# Editing a nanobody against a Methylobacter protein

The starting design is a 117-residue nanobody that rests its CDR2 and CDR3 loops against a helix and neighboring strands of its target. That target is a Methylobacter protein containing a bacteriophage lambda replication protein O N-terminal domain.

Target sequence: MAKLKFKVSGGVIVQPLSMIDSLAYKHLSAKSVKLMSLMQRHWREDKAIDYGITQTTRSMKCSRSTASALFTELMELGFIALVDEADFYANKARSWRLTFRPFLNQEPTHEWKSWAPKN

Starting nanobody: EVQLVESGGGLVQPGGSLRLSCVGSGRGADLVAMGWYRQAPGQEPEFLARIFRSGNEYYADSVKGRFTISRDLAKSTVYLQMDYLKPEDTAVYYCNAIDRDDFGRAWGQGTQVTVSS

A model of the two together, with the target as the first chain:
């Protein structure tokens, strides 16, 4: 199988086509898709994404209420998850993983595959 | 902020059922989701179930079909119905809430569930 390659300064983000075709992805708002792309640029296999509400208000020029709703949508539809779920005390609100990418030597969880709209 | 109190744990025989309750106090309208985790001695905490404000429910594969999460929004309460309990379900069960404001986490003190003959 031939590899598709191109040269791009500053790197690329990669999205699985199966994710793009999913019910969950098609139900994302346009702003949530943009936020997800902004988060993806920070993806690392060995580190959680430190991107929160305050950063989002600046980068997307939106209110804190809007930013909170976009993170909620991404989490509920299964594209991001809080990394420090095992922390039994108050934790940082910006520590995320992408569910469709590897993290800490673990396979993607792909929670977006099981999402469906409620009747 | 939000304070969570679990109840309903106890000793039960294999095959039995328990219903856990978690009552939240404080700013309940500021919650995105509530859920349940468990931790057995010497083990990492395990996610079990979560219910979002929208009503969407998520379950770990290990408990699908046996555990059911539900809620009563008027009482700021989330429940975990646990059926067909097995010895491997023995653990401390924790309620958890996710805050809308900064996605901070609140945890209860835990309730012990022991499945033994």
């Amino acid at each position: 199988m031939a590899k598709l390659k191109f040269k791009v300064s500053g790197g690329v983000i990669v999205q699985p086509l199966s994710m793009i075709d999913s019910l969950a992805y098609k139900h994302l708002s346009a702003k949530s898709v943009k936020l997800m792309s902004l988060m993806q640029r920070h993806w690392r296999e060995d580190k959680a994404i430190d991107y929160g509400i305050t950063q989002t208000t600046r980068s997307m020029k939106c209110s804190r209420s809007t930013a909170s709703a976009l993170f909620t949508e991404l989490m509920e539809l299964g594209f991001i998850a809080l990394v420090d779920e095992a922390d039994f005390y108050a934790n940082k609100a910006r520590s995320w993983r992408l569910t469709f990418r590897p993290f800490l030597n673990q396979e993607p969880t792909h929670e977006w595959k099981s999402w469906a709209p409620k009747n | 902020e939000v304070q969570l109190v679990e109840s309903g744990g106890g000793l039960v025989q294999p095959g039995g059922s328990l219903r856990l309750s978690c009552v939240g106090s404080g700013r309940g309208a500021d919650l995105v989701a509530m859920g349940w985790y468990r931790q057995a001695p010497g083990q990492e905490p395990e996610f079990l179930a979560r219910i979002f404000r929208s009503g969407n429910e998520y379950y770990a594969d290990s408990v699908k079909g046996r555990f059911t999460i539900s809620r009563d929004l008027a009482k700021s309460t989330v429940y975990l119905q646990m059926d067909y309990l097995k010895p491997e379900d023995t653990a401390v069960y924790y309620c958890n809430a996710i805050d809308r404001d900064d996605f901070g986490r609140a945890w209860g003190q835990g309730t012990q569930v022991t499945v033994s003959s």

Numbering runs sequentially along each chain, without an antibody numbering scheme. Every structure and every change in binding here comes from a model's prediction, not a measurement.

In CDR3, the binder's F103 nestles among target I53, S68, F71, T72, M75 and W96, with binder I98 nearby. CDR2 gathers around target E76, CDR1 touches target T72, and the framework leans on target F88 and Y89. Each variant is built on the running best and compared with it.

## 1. Position 98

Q: The binder's I98 sits against target M75 and L82. What does I to L at position 98 do?

A: The variant ranks far worse, and the model cannot place it on the target with confidence. Leucine is as large and as hydrophobic as isoleucine but branches farther from the backbone, so this spot may depend on exact shape.

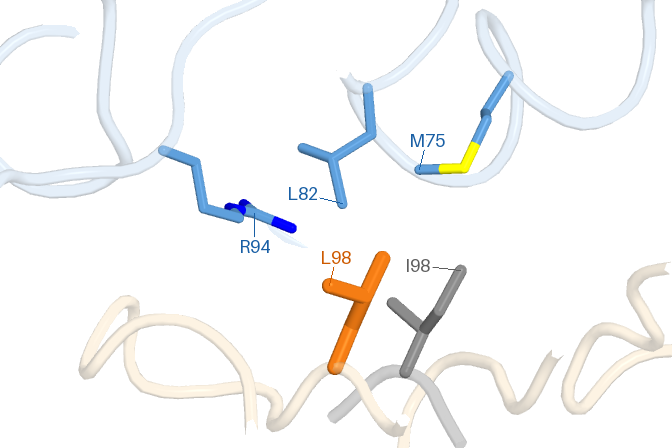
I to L at position 98 beside target M75, L82 and R94, with the old side chain gray, the new one orange and target residues blue. The close-ups each come from a single predicted structure, whose polar contacts are dashed; the description keeps to bonds found in a majority of the models.

## 2. Positions 56 and 105

Q: The binder's N56 hydrogen-bonds to target E76 and touches K118, while binder R105 lies against target L82. How do N to D at position 56 and R to W at position 105 fare?

A: The pair is predicted to bind much worse, with no reliable pose. Aspartate could repel target E76, and tryptophan could be too bulky, but their effects cannot be separated.

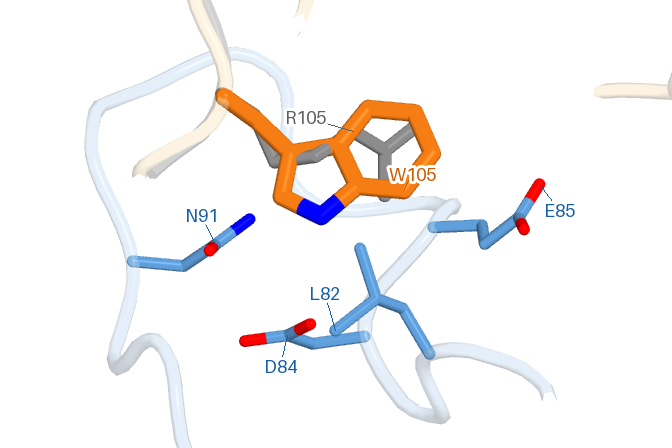
R to W at position 105, laid onto the earlier pose, with target L82, D84, E85 and N91.

## 3. Position 54

Q: The binder's S54 makes a hydrogen bond to target E76. What happens with S to Y at position 54?

A: This ranks far below the running best, and its placement becomes uncertain. Tyrosine keeps a hydroxyl but holds it at the end of a large ring, probably too far out to replace serine's short link.

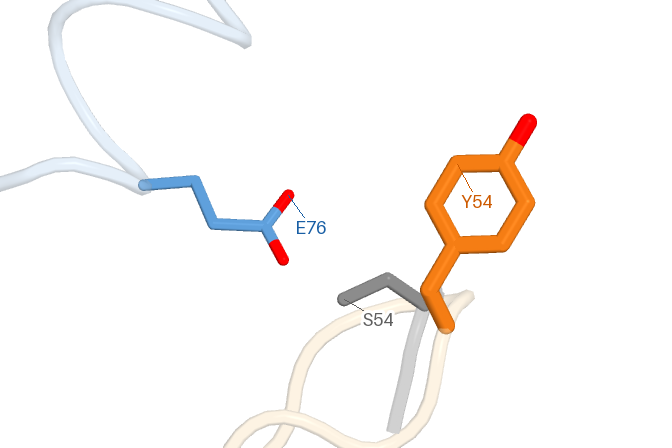
S to Y at position 54, overlaid on the earlier pose, with target E76.

## 4. Position 57

Q: The binder's E57, in CDR2, has no consistent contact with the target. What comes of E to L at position 57?

A: Predicted binding is far worse, and no dependable pose emerges. The contacts do not explain why, though losing the charge might affect how the loop sits.

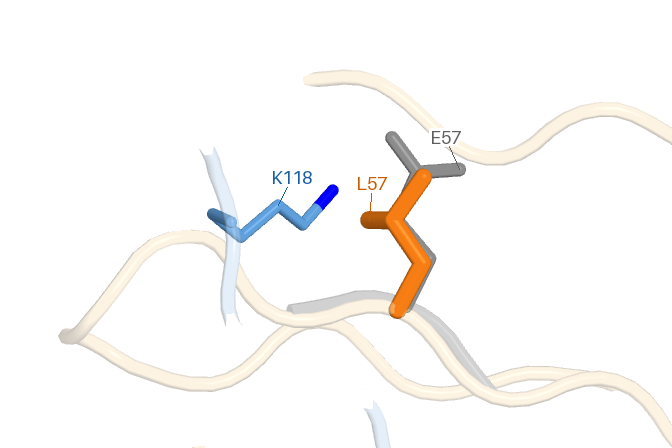
E to L at position 57, superimposed on the earlier pose, with target K118.

## 5. Positions 50 and 54

Q: The binder's R50 makes no regular target contact, and its S54 bonds to target E76. What about R to Y at position 50 with S to W at position 54?

A: The variant ranks much worse and finds no convincing position on the target. Both large rings tried at position 54 have fared badly, which suggests little room there, although the edit at 50 may also contribute.

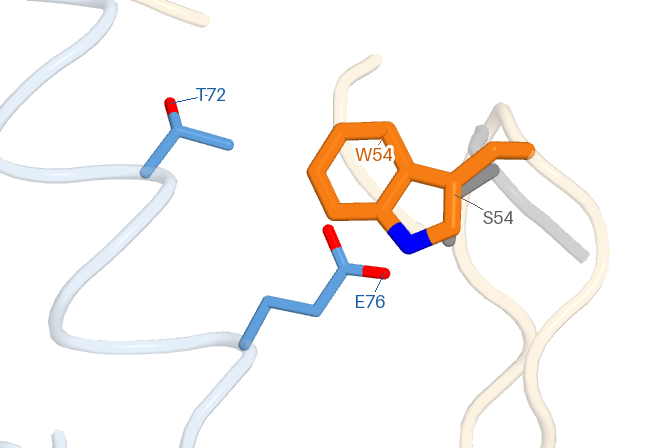
S to W at position 54, laid onto the earlier pose, with target T72 and E76.

## 6. Position 104

Q: The binder's G104 only grazes target N91 and A93. How does G to K at position 104 compare?

A: It ranks better, and K104 joins the running best. The lysine merely brushes target N91, so direct contacts do not account for the gain. Replacing a flexible glycine may steady CDR3 next to the binder's F103.

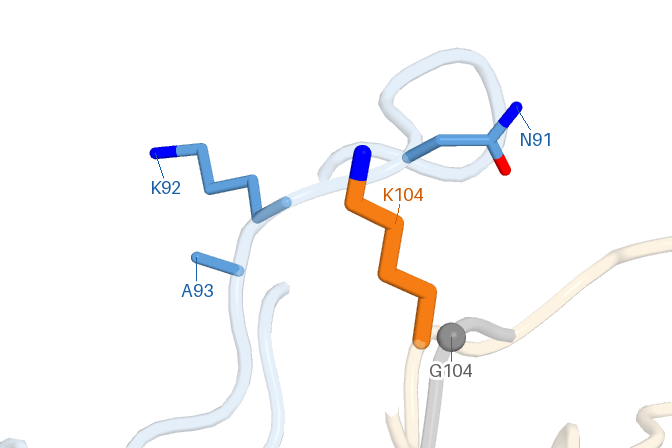
G to K at position 104, with target N91, K92 and A93.

## 7. Positions 56 and 99

Q: In the running best, binder N56 rests on target E76, and binder D99 has no lasting target contact. What follows from N to Y at position 56 and D to L at position 99?

A: The variant is predicted to bind better, so both edits carry forward. Y56 keeps the contact with target E76 and also reaches W115, while L99 stays off the target. The binder's Y58 trades its hydrogen bond to the target E76 backbone for contact with E111. A ring spanning more surface is a plausible reason, but neither edit is tested alone.

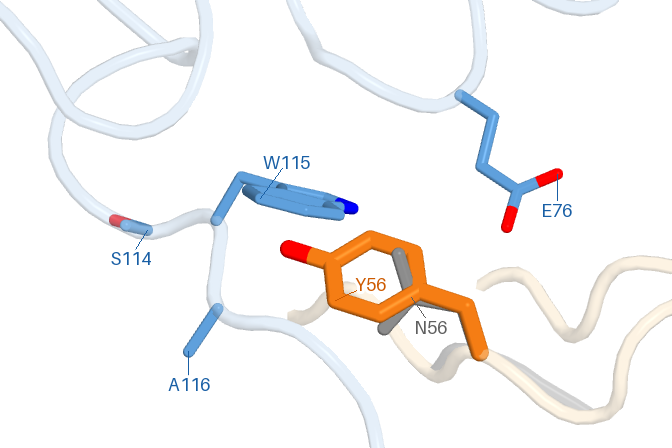
N to Y at position 56, with target E76, S114, W115 and A116.

## 8. Positions 32 and 52

Q: The binder's V32 touches target T72, and its F52 lies over target M75 and E76. How do V to Q at position 32 and F to Y at position 52 turn out?

A: Together they rank far worse. Both new residues keep the old contacts, and Q32 even adds a hydrogen bond to target E76, but binder I98 loses touch with target M75. The larger, more polar pair may disturb the hydrophobic packing by more than the new bond repays.

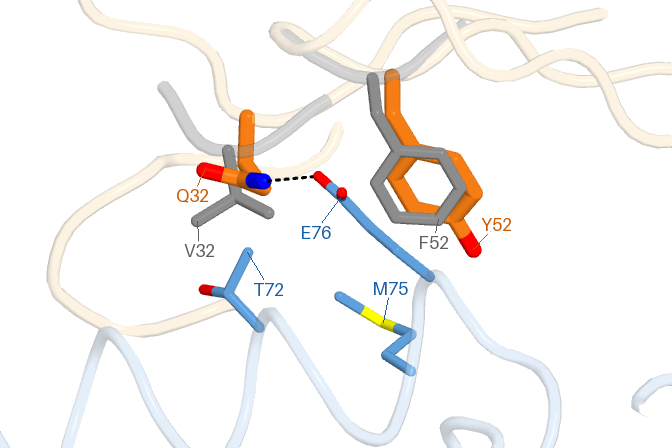
V to Q at position 32 and F to Y at position 52, with target T72, M75 and E76.

## 9. Position 58

Q: The binder's Y58 now leans on target E111. What is the effect of Y to F at position 58?

A: The ranking is about level, and the running best keeps Y58. Phenylalanine makes the same contact, suggesting that the hydroxyl adds little. Binder Y37 and W107 pick up contacts with target E85, to no net benefit.

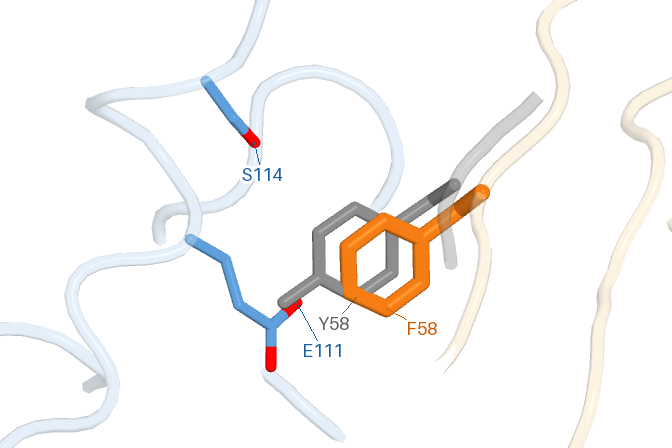
Y to F at position 58, with target E111 and S114.

## 10. Position 103

Q: The binder's F103 is surrounded by target I53, S68, F71, T72, M75 and W96. What does F to D at position 103 bring?

A: The variant is predicted to bind far worse, and confidence in the pose is lost. Aspartate likely leaves this largely hydrophobic pocket underfilled while introducing a charge that is costly to bury.

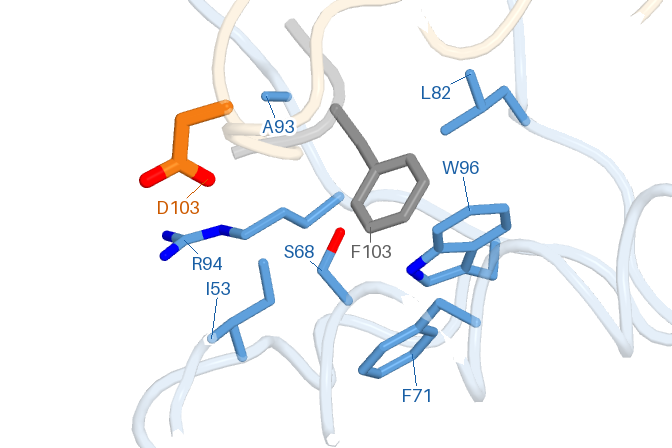
F to D at position 103, overlaid on the earlier pose, with target I53, S68, F71, L82, A93, R94 and W96.

## 11. Positions 104 and 105

Q: The binder's K104 skims target A93, while its R105 touches target L82 and forms a salt bridge with D84. Where do K to R at position 104 and R to T at position 105 land?

A: They rank about the same, and neither is kept. R104 lightly touches target R94. T105 rests against target E85 and hydrogen-bonds to its backbone, and binder Y37 and R50 also engage that glutamate. These contacts may offset the lost ones.

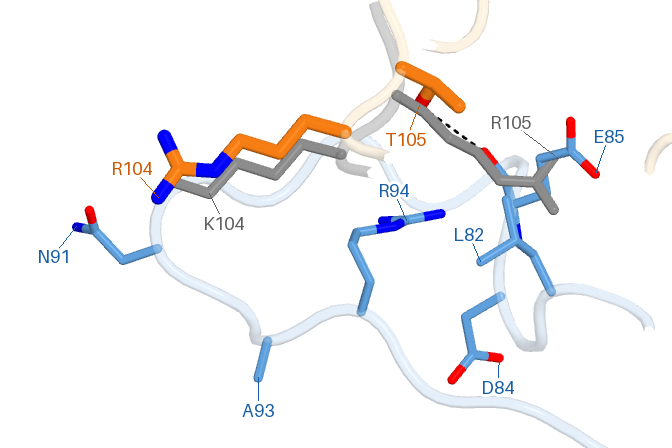
R to T at position 105 and K to R at position 104, with target L82, D84, E85, N91, A93 and R94.

## 12. Position 52

Q: The binder's F52 covers target M75 and E76. How does F to L at position 52 fare?

A: It ranks far worse, with no trustworthy pose. Leucine is hydrophobic too, but probably cannot match the ring's broad, flat contact with the helix. Given the earlier variant containing Y52, the preference may be for phenylalanine specifically.

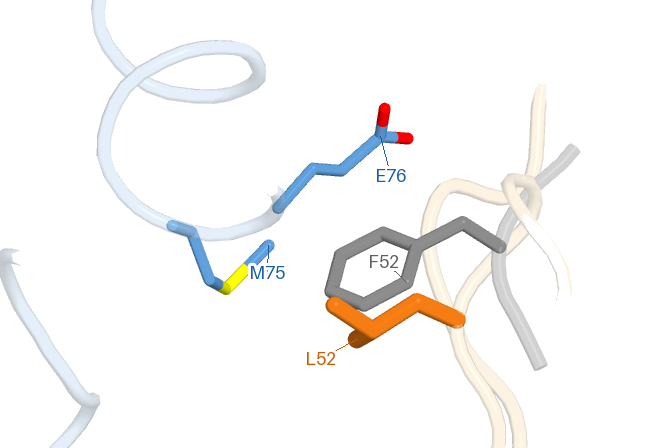
F to L at position 52, with target M75 and E76.

## 13. Position 58

Q: The binder's Y58 still rests against target E111. What happens with Y to R at position 58?

A: Predicted binding is better, and R58 enters the running best. Arginine forms a salt bridge with target E111 and hydrogen-bonds to S114 and to the backbones of E76 and E111. Binder W107 also meets target A86. A long, positive hydrogen-bond donor seems to suit this oxygen-rich site better than either tyrosine or phenylalanine.

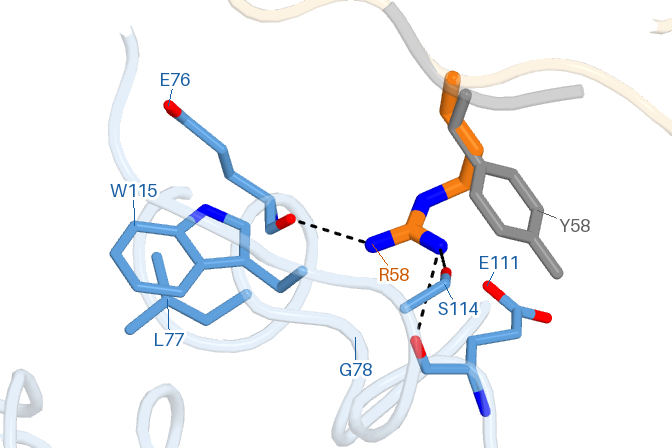
Y to R at position 58, with target E76, L77, G78, E111, S114 and W115.

## 14. Positions 32 and 56

Q: The binder's V32 meets target T72, and its Y56 spans target E76 and W115. What results from V to A at position 32 and Y to N at position 56?

A: The variant ranks worse and is set aside. A32 hardly reaches target T72, and N56 keeps E76 but loses W115. Elsewhere, binder D102 loses its salt bridge to target R94, while binder R105 gains contact with target L82 and binder W107 bonds to the target D87 backbone. Reduced packing is a likely cause, though either edit could be responsible.

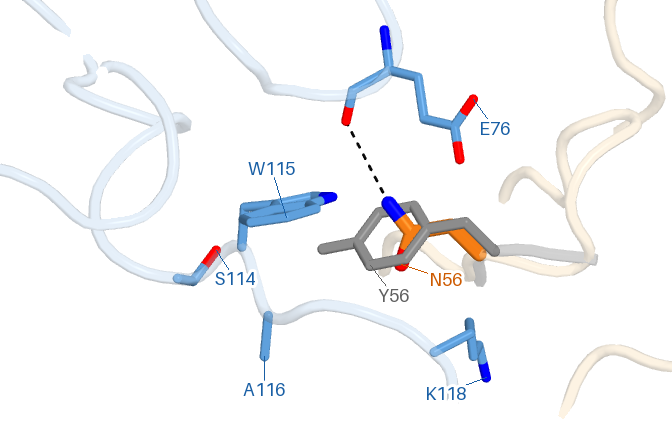
Y to N at position 56, with target E76, S114, W115, A116 and K118.

## 15. Positions 50 and 98

Q: The binder's R50 has no stable target contact, and its I98 presses on target M75 and L82. How do R to H at position 50 and I to Y at position 98 compare?

A: They are predicted to bind much worse, leaving the pose unresolved. Tyrosine may crowd a spot where even leucine fares badly, but a role for position 50 cannot be excluded.

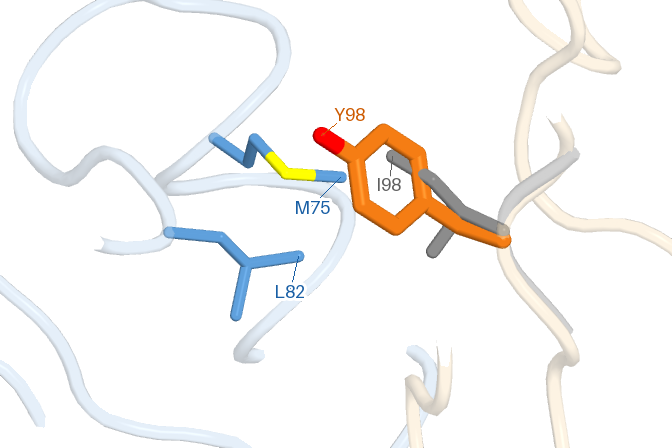
I to Y at position 98, with target M75 and L82.

## 16. Position 102

Q: The binder's D102 touches target I53 and forms a salt bridge with R94. What does D to G at position 102 do?

A: It ranks worse, so D102 stays. Glycine makes a backbone hydrogen bond to target R94, which apparently does not make up for the lost charge pairing and packing.

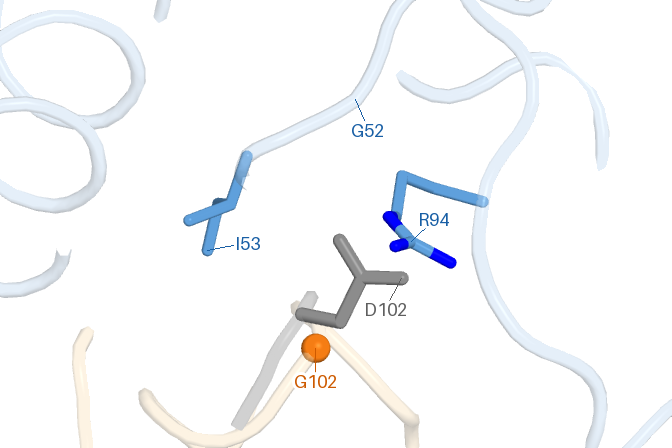
D to G at position 102, with target G52, I53 and R94.

## What this target wants

The best design overall is variant 13, which ranks far better than the start and has a confidently predicted interface. It carries N to Y at position 56, Y to R at position 58, D to L at position 99 and G to K at position 104.

Final nanobody: EVQLVESGGGLVQPGGSLRLSCVGSGRGADLVAMGWYRQAPGQEPEFLARIFRSGYERYADSVKGRFTISRDLAKSTVYLQMDYLKPEDTAVYYCNAILRDDFKRAWGQGTQVTVSS

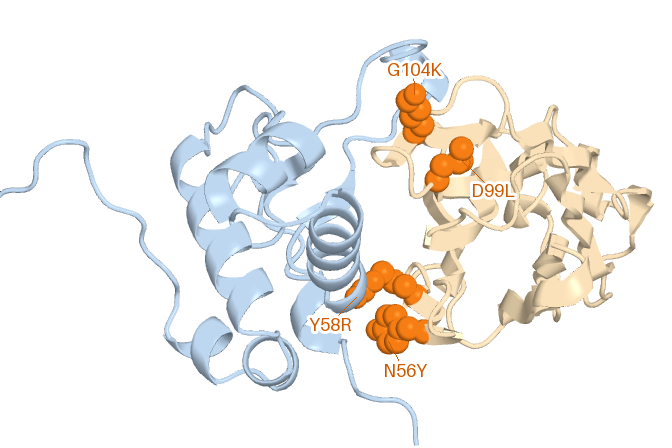
The final complex, with the target pale blue, the binder pale orange and side chains that differ from the start as orange spheres.

The predictions favor a closely fitted hydrophobic core around target M75. On the binder, that means phenylalanine at 103 in the pocket lined by target F71, L82 and W96, isoleucine at 98, and phenylalanine at 52 against the helix. Valine at 32 appears to suit target T72, though it is only tested alongside other edits.

Around that core, they favor a small hydrogen-bond donor at binder position 54 for target E76, arginine at 58 for target E111 and aspartate at 102 for target R94. Lysine is preferred to glycine at 104 despite little contact. Tyrosine at 56, reaching target W115, is favored in combination with leucine at 99.

The predictions argue against bulky rings at binder position 54, a negative charge at 103, and even similar-looking replacements at 52 and 98. Removing the glutamate at 57 also looks risky, so a residue that does not touch the target is not necessarily free to change.